Researcher: Which surface of the target does the binder cover?

Modeller: A stretch of strands and adjoining loops, running out to the glycine-rich tail of ThiS, a bacterial thiamine biosynthesis protein. The structures and effects on binding discussed here all come from computation, not experiment.

Researcher: The target sequence is MAQVNGVQRQDVDGMSLTDVLLLDGFDARRVACELNEVIVSPDAYATAILKPDDALEVVRFVGGG

The starting binder is DPMELSSSDIIILMKLILLVRKLARKRKSGDKDDEEEEELKEEIEELKSAVKQRGFEKLKAFFESAKNQLSADEREVHDDLIAELQ

Predicted structure:
Amino acid sequence: MAQVNGVQRQDVDGMSLTDVLLLDGFDARRVACELNEVIVSPDAYATAILKPDDALEVVRFVGGG
Amino acid sequence: DPMELSSSDIIILMKLILLVRKLARKRKSGDKDDEEEEELKEEIEELKSAVKQRGFEKLKAFFESAKNQLSADEREVHDDLIAELQ
Repeated sequence: MAQVNGVQRQDVDGMSLTDVLLLDGFDARRVACELNEVIVSPDAYATAILKPDDALEVVRFVGGG
Repeated sequence: DPMELSSSDIIILMKLILLVRKLARKRKSGDKDDEEEEELKEEIEELKSAVKQRGFEKLKAFFESAKNQLSADEREVHDDLIAELQ
């Protein structure tokens, strides 16, 4: 099972980061993602696919004014 | 506008939040690997210095907002860090 923010998730294996962000209610324009200790560019969210044993960290940030 | 965050500000804040999560998870697991914890603390100190150079008040609102996405254990580490920055 892949992990998202330290939680084992059965529902995200085989999903793109775009799909995971949508599933969990994140706005992809307002987050930063780290996959397996490597920061992922937003350009890669649609093509980066979660595999079993992957670790995804998502941090939501508040945009400036 | 001094309260506006740049892209580099956001990157620094993101890295700091990720380190807070890592440290909190390590402490919760009971892992006694002192070398790993010391490496995390060194990274945290570097990021704290970068935050101070950019202006803590500018970044403070982001830290308070980030708290809402943290677990109780993560919030404890986060709150200790914020106290050290003030």

Is a candidate with the binder changes p.Lys15Tyr, p.Leu18Tyr, p.Arg25Tyr and p.Gln69Met predicted to strengthen or weaken binding?

Modeller: To weaken it. Three tyrosines enter helix 1 and a methionine enters helix 3. Neither this candidate nor the starting binder settles reliably on the target, so contacts cannot explain the result. The start remains the parent sequence, the best design so far.

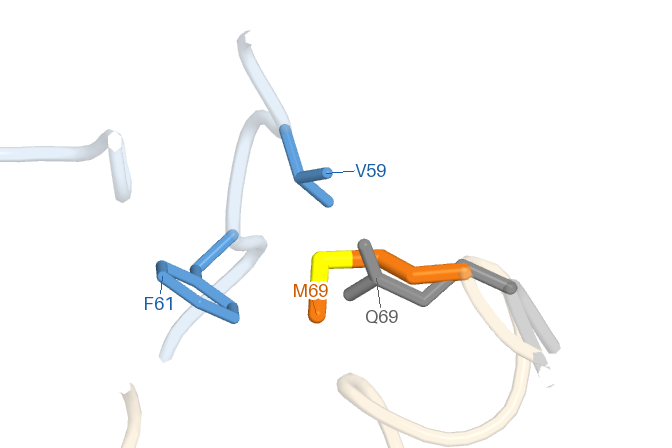
The p.Gln69Met change near target Val59 and Phe61, with the old binder overlaid on the new pose, old side chains gray, new ones orange and target residues blue. The close-ups each come from a single predicted structure, whose polar contacts are dashed; a bond that most other predictions lack is treated as absent in the text.

Researcher: Do p.Met14Leu and p.Ile17Thr make this a better binder?

Modeller: No, it is predicted to be about the same. Helix 1 gets a branched hydrophobic residue at 14 and a more polar one at 17, but its placement stays uncertain. Neither is kept.

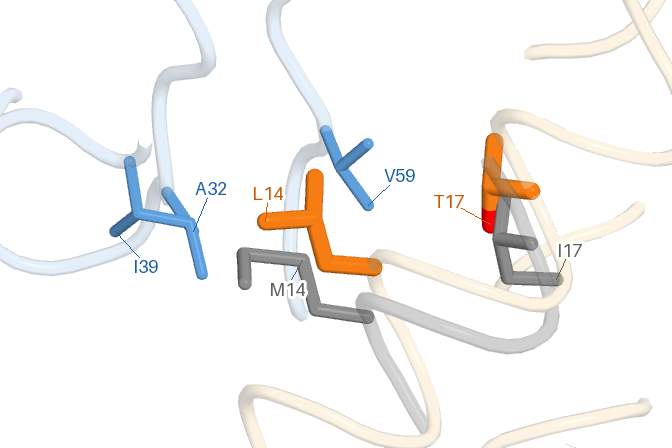
The p.Met14Leu and p.Ile17Thr changes with target Ala32, Ile39 and Val59.

Researcher: Would p.Met14Glu and p.Leu18Arg disrupt binding?

Modeller: Yes, predicted binding suffers. Charges replace hydrophobic side chains on neighbouring turns of helix 1 and could be costly to bury, though there is no dependable pose to support that inference. The parent sequence stands.

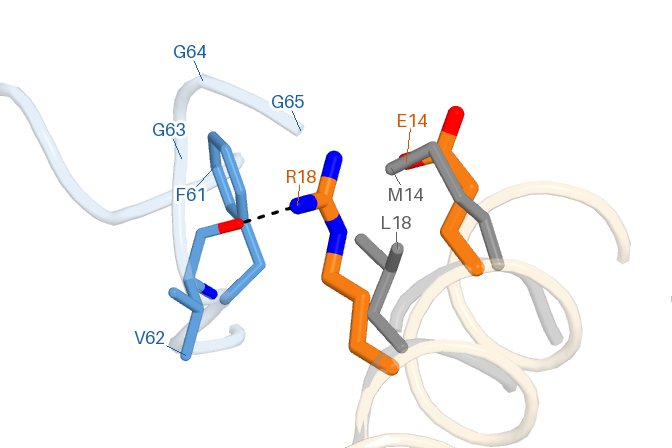
The p.Leu18Arg and p.Met14Glu changes near target Phe61 to Gly65, with the old binder overlaid on the new pose.

Researcher: Are p.Lys15Phe, p.Leu18Met and p.Arg21Lys expected to strengthen or weaken binding?

Modeller: To weaken it, so they are dropped. Helix 1 trades a charge for an aromatic ring, alongside two milder swaps. The docking is still too uncertain to show why that hurts.

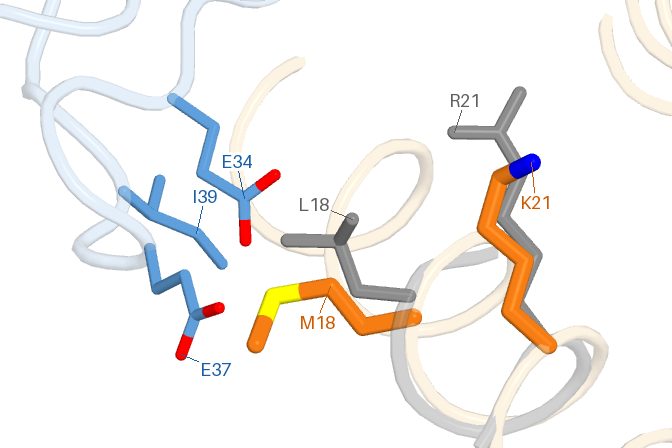
The p.Leu18Met and p.Arg21Lys changes near target Glu34, Glu37 and Ile39, with the old binder overlaid on the new pose.

Researcher: Do p.Glu4Tyr, p.Leu18Ile, p.Lys22Leu and p.Arg25His improve the binder?

Modeller: No, it is predicted to be worse. The N-terminal loop gains a ring and helix 1 loses positive charge, which may suit an acidic target poorly. Without a reliable pose, that is conjecture. The parent sequence is unchanged.

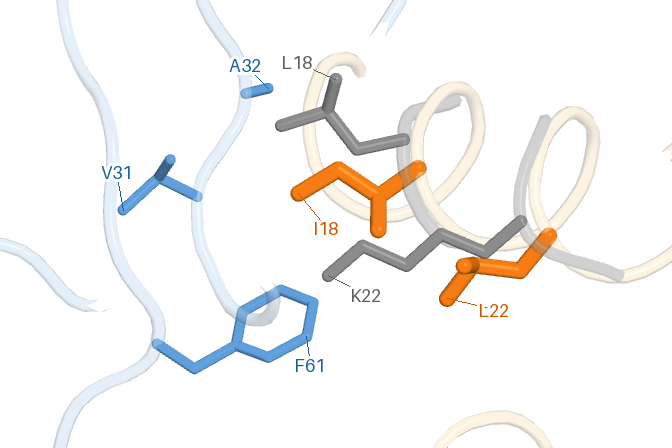
The p.Leu18Ile and p.Lys22Leu changes near target Val31, Ala32 and Phe61, with the old binder overlaid on the new pose.

Researcher: Would p.Met3Asn, p.Ser8Ala, p.Asp9Glu and p.Ile10Met disrupt binding?

Modeller: No, they enhance predicted binding, and a defined pose appears. In helix 1, the binder's Met10 lies against target Phe61, where a flexible hydrophobic chain can fit around the ring. Binder Asn3, Ala8 and Glu9 make no lasting contact, though the latter two may favor the helix more than serine and aspartate do. The credit cannot be divided, and all four enter the parent sequence.

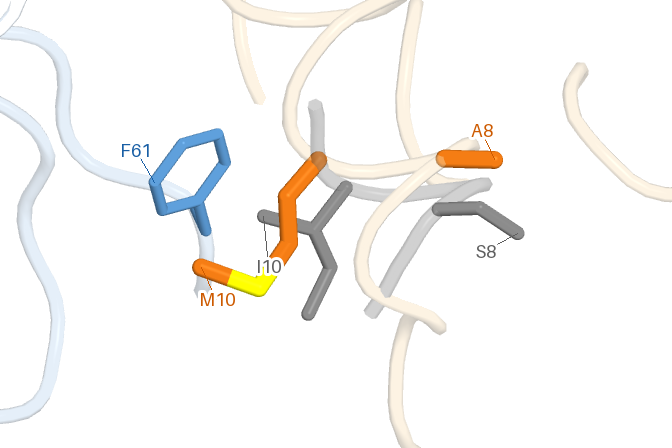
The p.Ile10Met and p.Ser8Ala changes with target Phe61.

Researcher: Are p.Leu5Ile, p.Leu13Lys, p.Arg25Glu and p.Phe62Ile predicted to strengthen or weaken binding?

Modeller: To weaken it greatly, and the pose becomes unreliable. In the parent sequence, binder Leu13 rests on target Phe61, binder Leu5 grazes that ring, and binder Arg25 forms a salt bridge with target Glu57. Binder Phe62, in helix 3, has no regular partner on the target. A charge beside the ring and an acid facing an acid are both plausible causes. Nothing is kept.

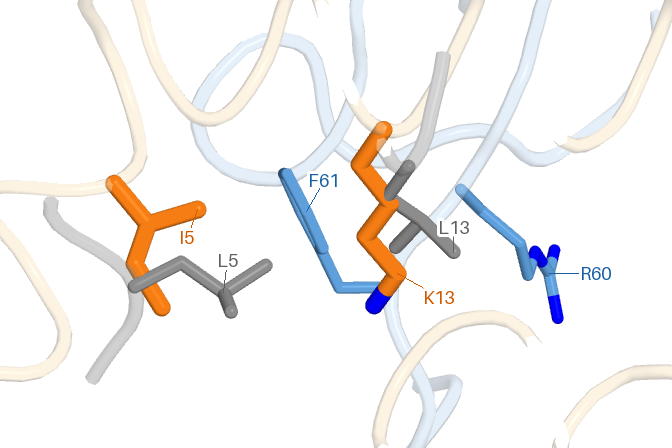
The p.Leu13Lys and p.Leu5Ile changes with target Arg60 and Phe61.

Researcher: Do p.Leu13Tyr and p.Arg21Val make a better binder?

Modeller: No, a worse one in the prediction, with no trustworthy pose. The binder's Arg21 pairs with target Glu57, lies against target Asn5, and hydrogen-bonds to Asn5 and the backbone of target Val58. Valine offers none of that polar chemistry, and tyrosine may fit target Phe61 less well than leucine. The parent sequence stays.

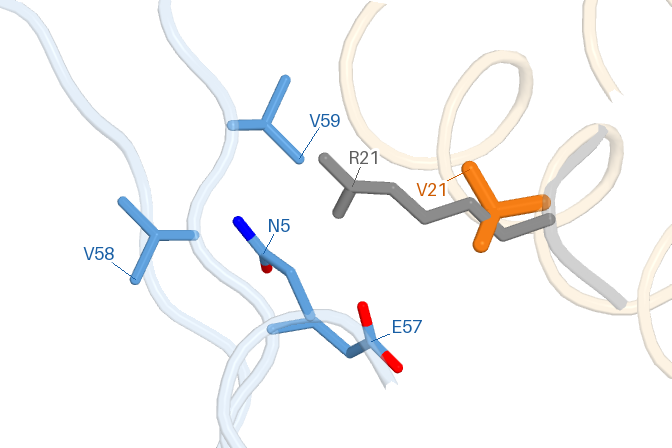
The p.Arg21Val change, overlaid on the earlier pose, with target Asn5, Glu57, Val58 and Val59.

Researcher: Would p.Leu13Pro and p.Ile17Lys disrupt binding?

Modeller: Yes, predicted binding is severely disrupted and the placement is lost. Binder Leu13 and Ile17 cover target Phe61 and Val59, respectively. Proline probably distorts helix 1, while lysine brings a charge to a hydrophobic patch. Both are discarded.

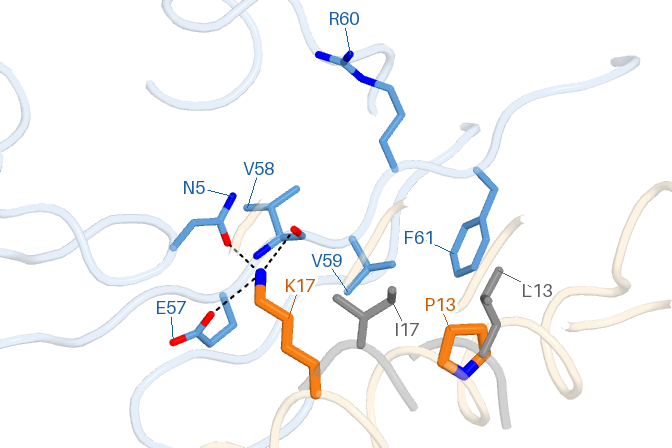
The p.Ile17Lys and p.Leu13Pro changes with target Asn5 and Glu57 to Phe61.

Researcher: Are p.Asp1Ser and p.Leu18Val expected to strengthen or weaken binding?

Modeller: To strengthen it, and both are carried forward. Binder Leu18 touches target Glu34, Glu57 and Val59, whereas valine keeps only Glu57, and binder Arg25 now reaches target Gly6. The smaller side chain may let helix 1 seat better. Position 1 stays off the target, but an effect from losing its charge cannot be excluded.

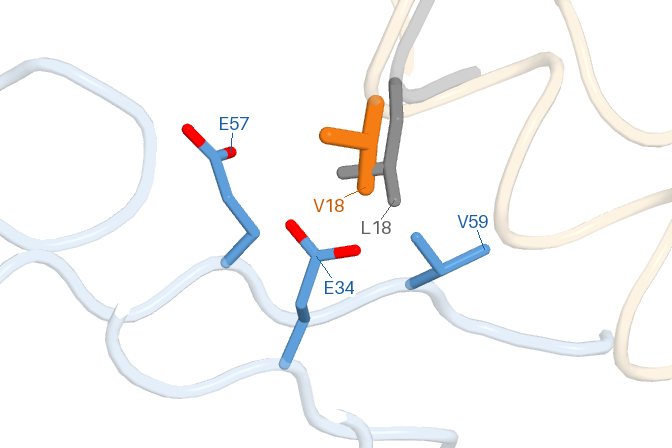
The p.Leu18Val change with target Glu34, Glu57 and Val59.

Researcher: Do p.Leu5Phe, p.Met14Trp and p.Arg25Gln improve the binder?

Modeller: No, it is predicted to be far worse, and it no longer docks convincingly. Binder Met14 fits among target Ala32, Cys33, Glu34, Ile39 and Val59, where tryptophan may be too bulky. Glutamine cannot keep the salt bridge from binder Arg25 to target Glu57, and phenylalanine alters a loop residue resting on target Phe61. The parent sequence holds.

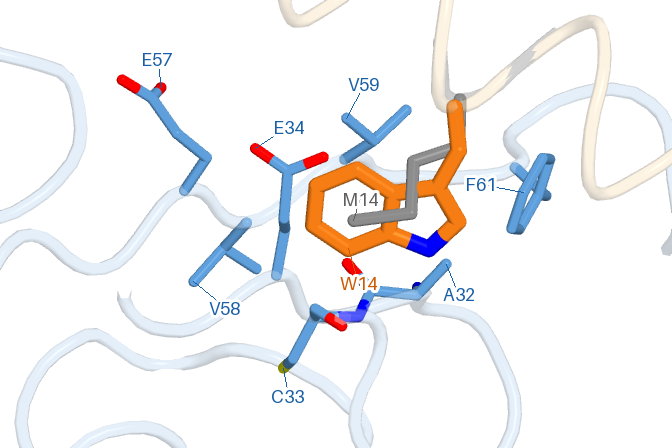
The p.Met14Trp change, overlaid on the earlier pose, with target residues including Ala32, Cys33, Glu34 and Val59.

Researcher: Would p.Met14Thr and p.Ser65Ala disrupt binding?

Modeller: No, predicted binding improves, and both join the parent sequence. Binder Thr14 keeps target Ala32, Ile39 and Val59 but gives up Cys33 and Glu34. Binder Lys15 now meets target Ile39, while binder Val18 touches target Glu34 and binder Lys22 forms a salt bridge with it. A compact residue at 14 may let its neighbours approach. In helix 3, binder Ala65 brushes target Val62, unlike the serine, and may also contribute.

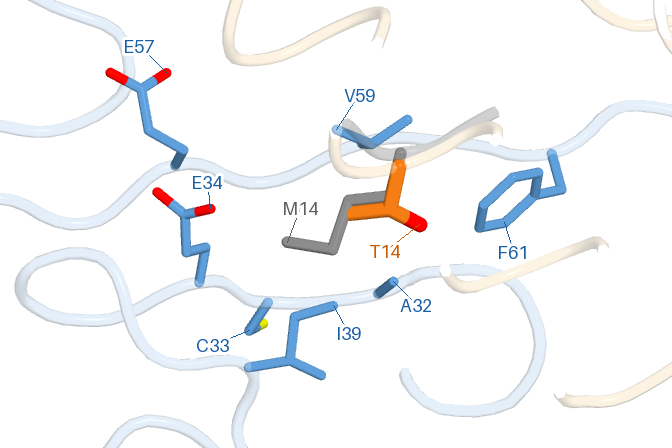
The p.Met14Thr change with target residues including Ala32, Glu34, Ile39 and Val59.

Researcher: Are p.Glu4Asp, p.Thr14Gln, p.Ile17Val and p.Phe62Asn predicted to strengthen or weaken binding?

Modeller: To weaken it greatly, despite new hydrogen bonds from binder Gln14 and Asn62 to the backbones of target Cys33 and Val62, respectively. Binder positions 14 and 15 both lose target Ile39, and binder Leu5 leaves target Phe61. Binder Val17 still touches target Val59, and position 4 stays clear. The polar gains may not repay the lost packing, or removing the binder's Phe62 may unsettle its fold. None is kept.

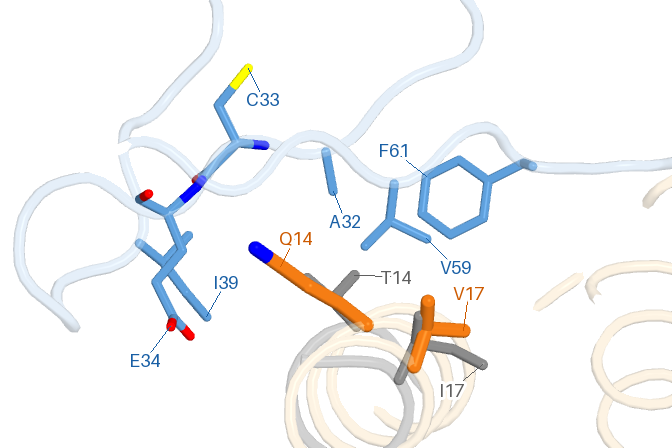
The p.Thr14Gln and p.Ile17Val changes with target residues including Ala32, Cys33, Ile39 and Val59.

Researcher: Do p.Ala66Gln, p.Gln69Glu and p.Ala83Arg make a better binder?

Modeller: Yes, by prediction, and all are carried forward. In helix 3, binder Gln69 lies against target Arg60 and hydrogen-bonds to its backbone. Glutamate instead forms a salt bridge with Arg60 and touches target Val62, while the longer Gln66 takes over the backbone bond. Binder Arg83, in helix 4, stays off the target. The fuller engagement of Arg60 plausibly outweighs the contacts lost from binder Leu5, Thr14 and Arg21 to target Phe61, Val59 and Asn5, respectively.

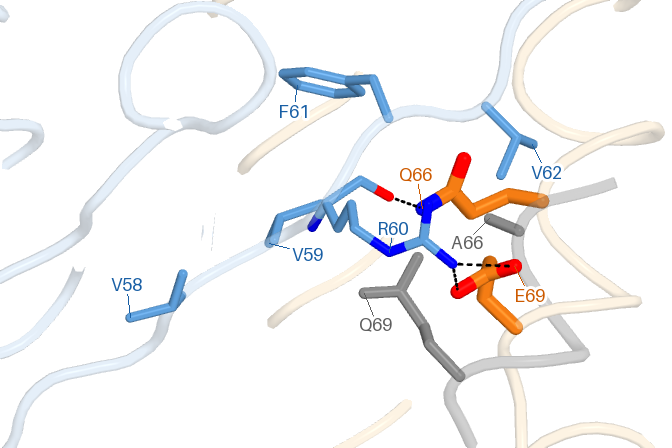
The p.Gln69Glu and p.Ala66Gln changes with target Val58 to Val62, including Arg60.

Researcher: Would p.Arg21Met, p.Lys22Asn, p.Gln66Ile and p.Glu69Tyr disrupt binding?

Modeller: Yes, drastically in the prediction, leaving no dependable pose. Binder Arg21 and Gln66 hydrogen-bond to the backbones of target Val58 and Arg60, and binder Lys22 and Glu69 form salt bridges with target Glu34 and Arg60. The replacements cannot reproduce those links, which probably explains the decline. The parent sequence stays.

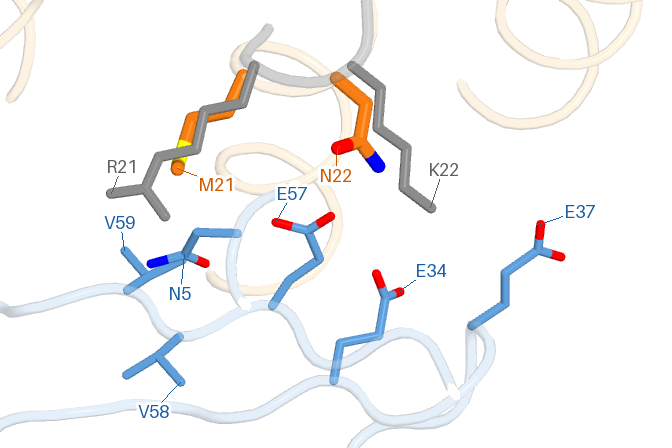
The p.Arg21Met and p.Lys22Asn changes with target residues including Glu34, Glu37, Glu57 and Val58.

Researcher: Are p.Glu38Ala and p.Leu59Phe expected to strengthen or weaken binding?

Modeller: Neither; predicted binding stays about the same. These positions, in helices 2 and 3, make no persistent target contact before or after. Binder Ile17 gains target Phe61 without evident benefit, and the changes are not kept.

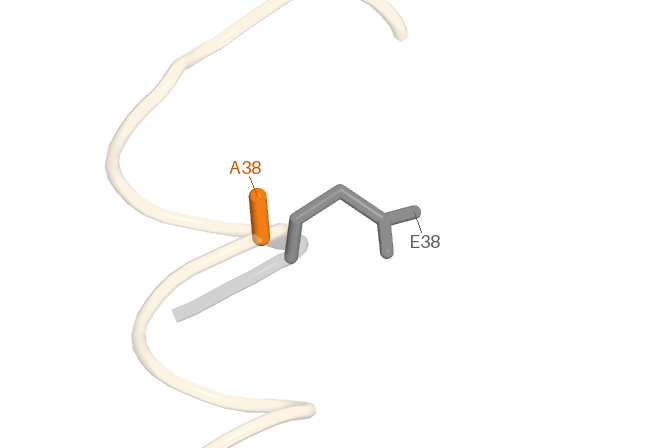
The p.Glu38Ala change, with no target residue close enough to draw.

Researcher: Do p.Glu38Ala, p.Glu39Arg, p.Glu43Met and p.Ile82Val improve the binder?

Modeller: Yes, they are predicted to, and all are kept. Binder position 39, previously unengaged, now forms a salt bridge from helix 2 to target Glu37, and binder Lys22 pairs with Glu37 too. Binder Ile17 gains target Phe61, while binder Ile11 loses target Ile39. The other changed residues stay off the target. Making helix 2 less negative plausibly suits this acidic surface, though no single change is isolated.

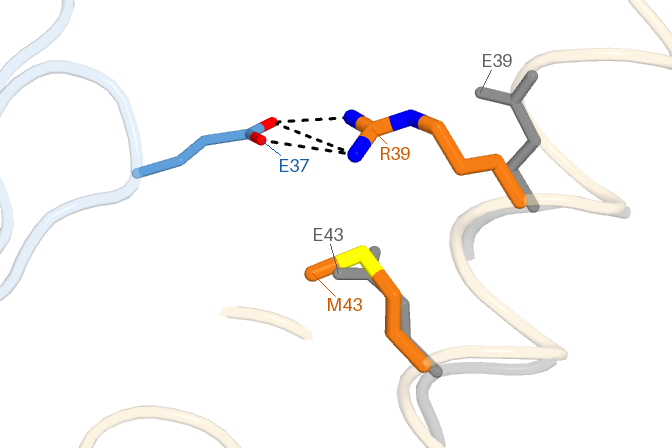
The p.Glu39Arg and p.Glu43Met changes with target Glu37.

Researcher: Which design comes out best overall?

Modeller: That last candidate, which has a confidently modelled interface and is predicted to bind far better than the start. Its sequence is SPNELSSAEMIILTKLIVLVRKLARKRKSGDKDDEEEARLKEMIEELKSAVKQRGFEKLKAFFEAQKNELSADEREVHDDLVRELQ

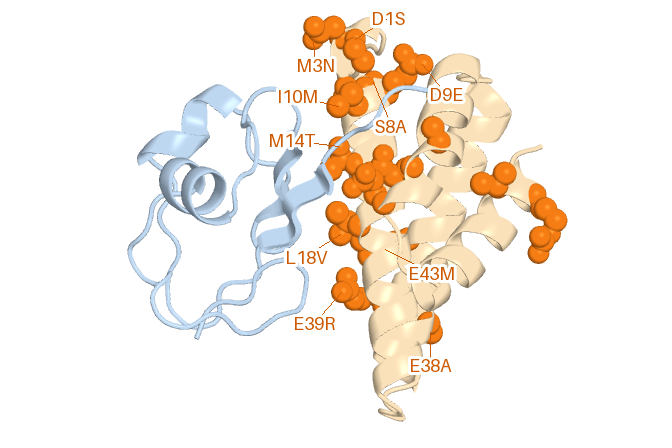
The final complex, with the target pale blue, the binder pale orange and side chains that differ from the start as orange spheres.

Researcher: What does this target want from a binder?

Modeller: The predictions favor hydrophobic cover for target Phe61 and Val59, with binder Pro2, Met10, Leu13 and Ile17 on the ring and Ile17 also on the valine. They favor compact side chains at binder 14 and 18: threonine against target Ala32 and Ile39, and valine against target Glu34 and Glu57.

Around these, binder Lys15, Lys22, Arg25 and Arg39 supply positive charge for target Glu34, Glu37 and Glu57. Binder Arg21 and Gln66 offer long hydrogen-bonding side chains to the backbones of target Val58 and Arg60. Binder Glu69 answers the charge of Arg60, and the small Ala65 lies against target Gly64.

The predictions disfavor candidates with lysine or proline in the hydrophobic patch, tryptophan or glutamine at 14, or the salt bridges and backbone bonds stripped away, although those changes all come in groups. Acids facing target glutamates also look best avoided, and binder Glu36, close to target Glu37, remains a possible source of repulsion.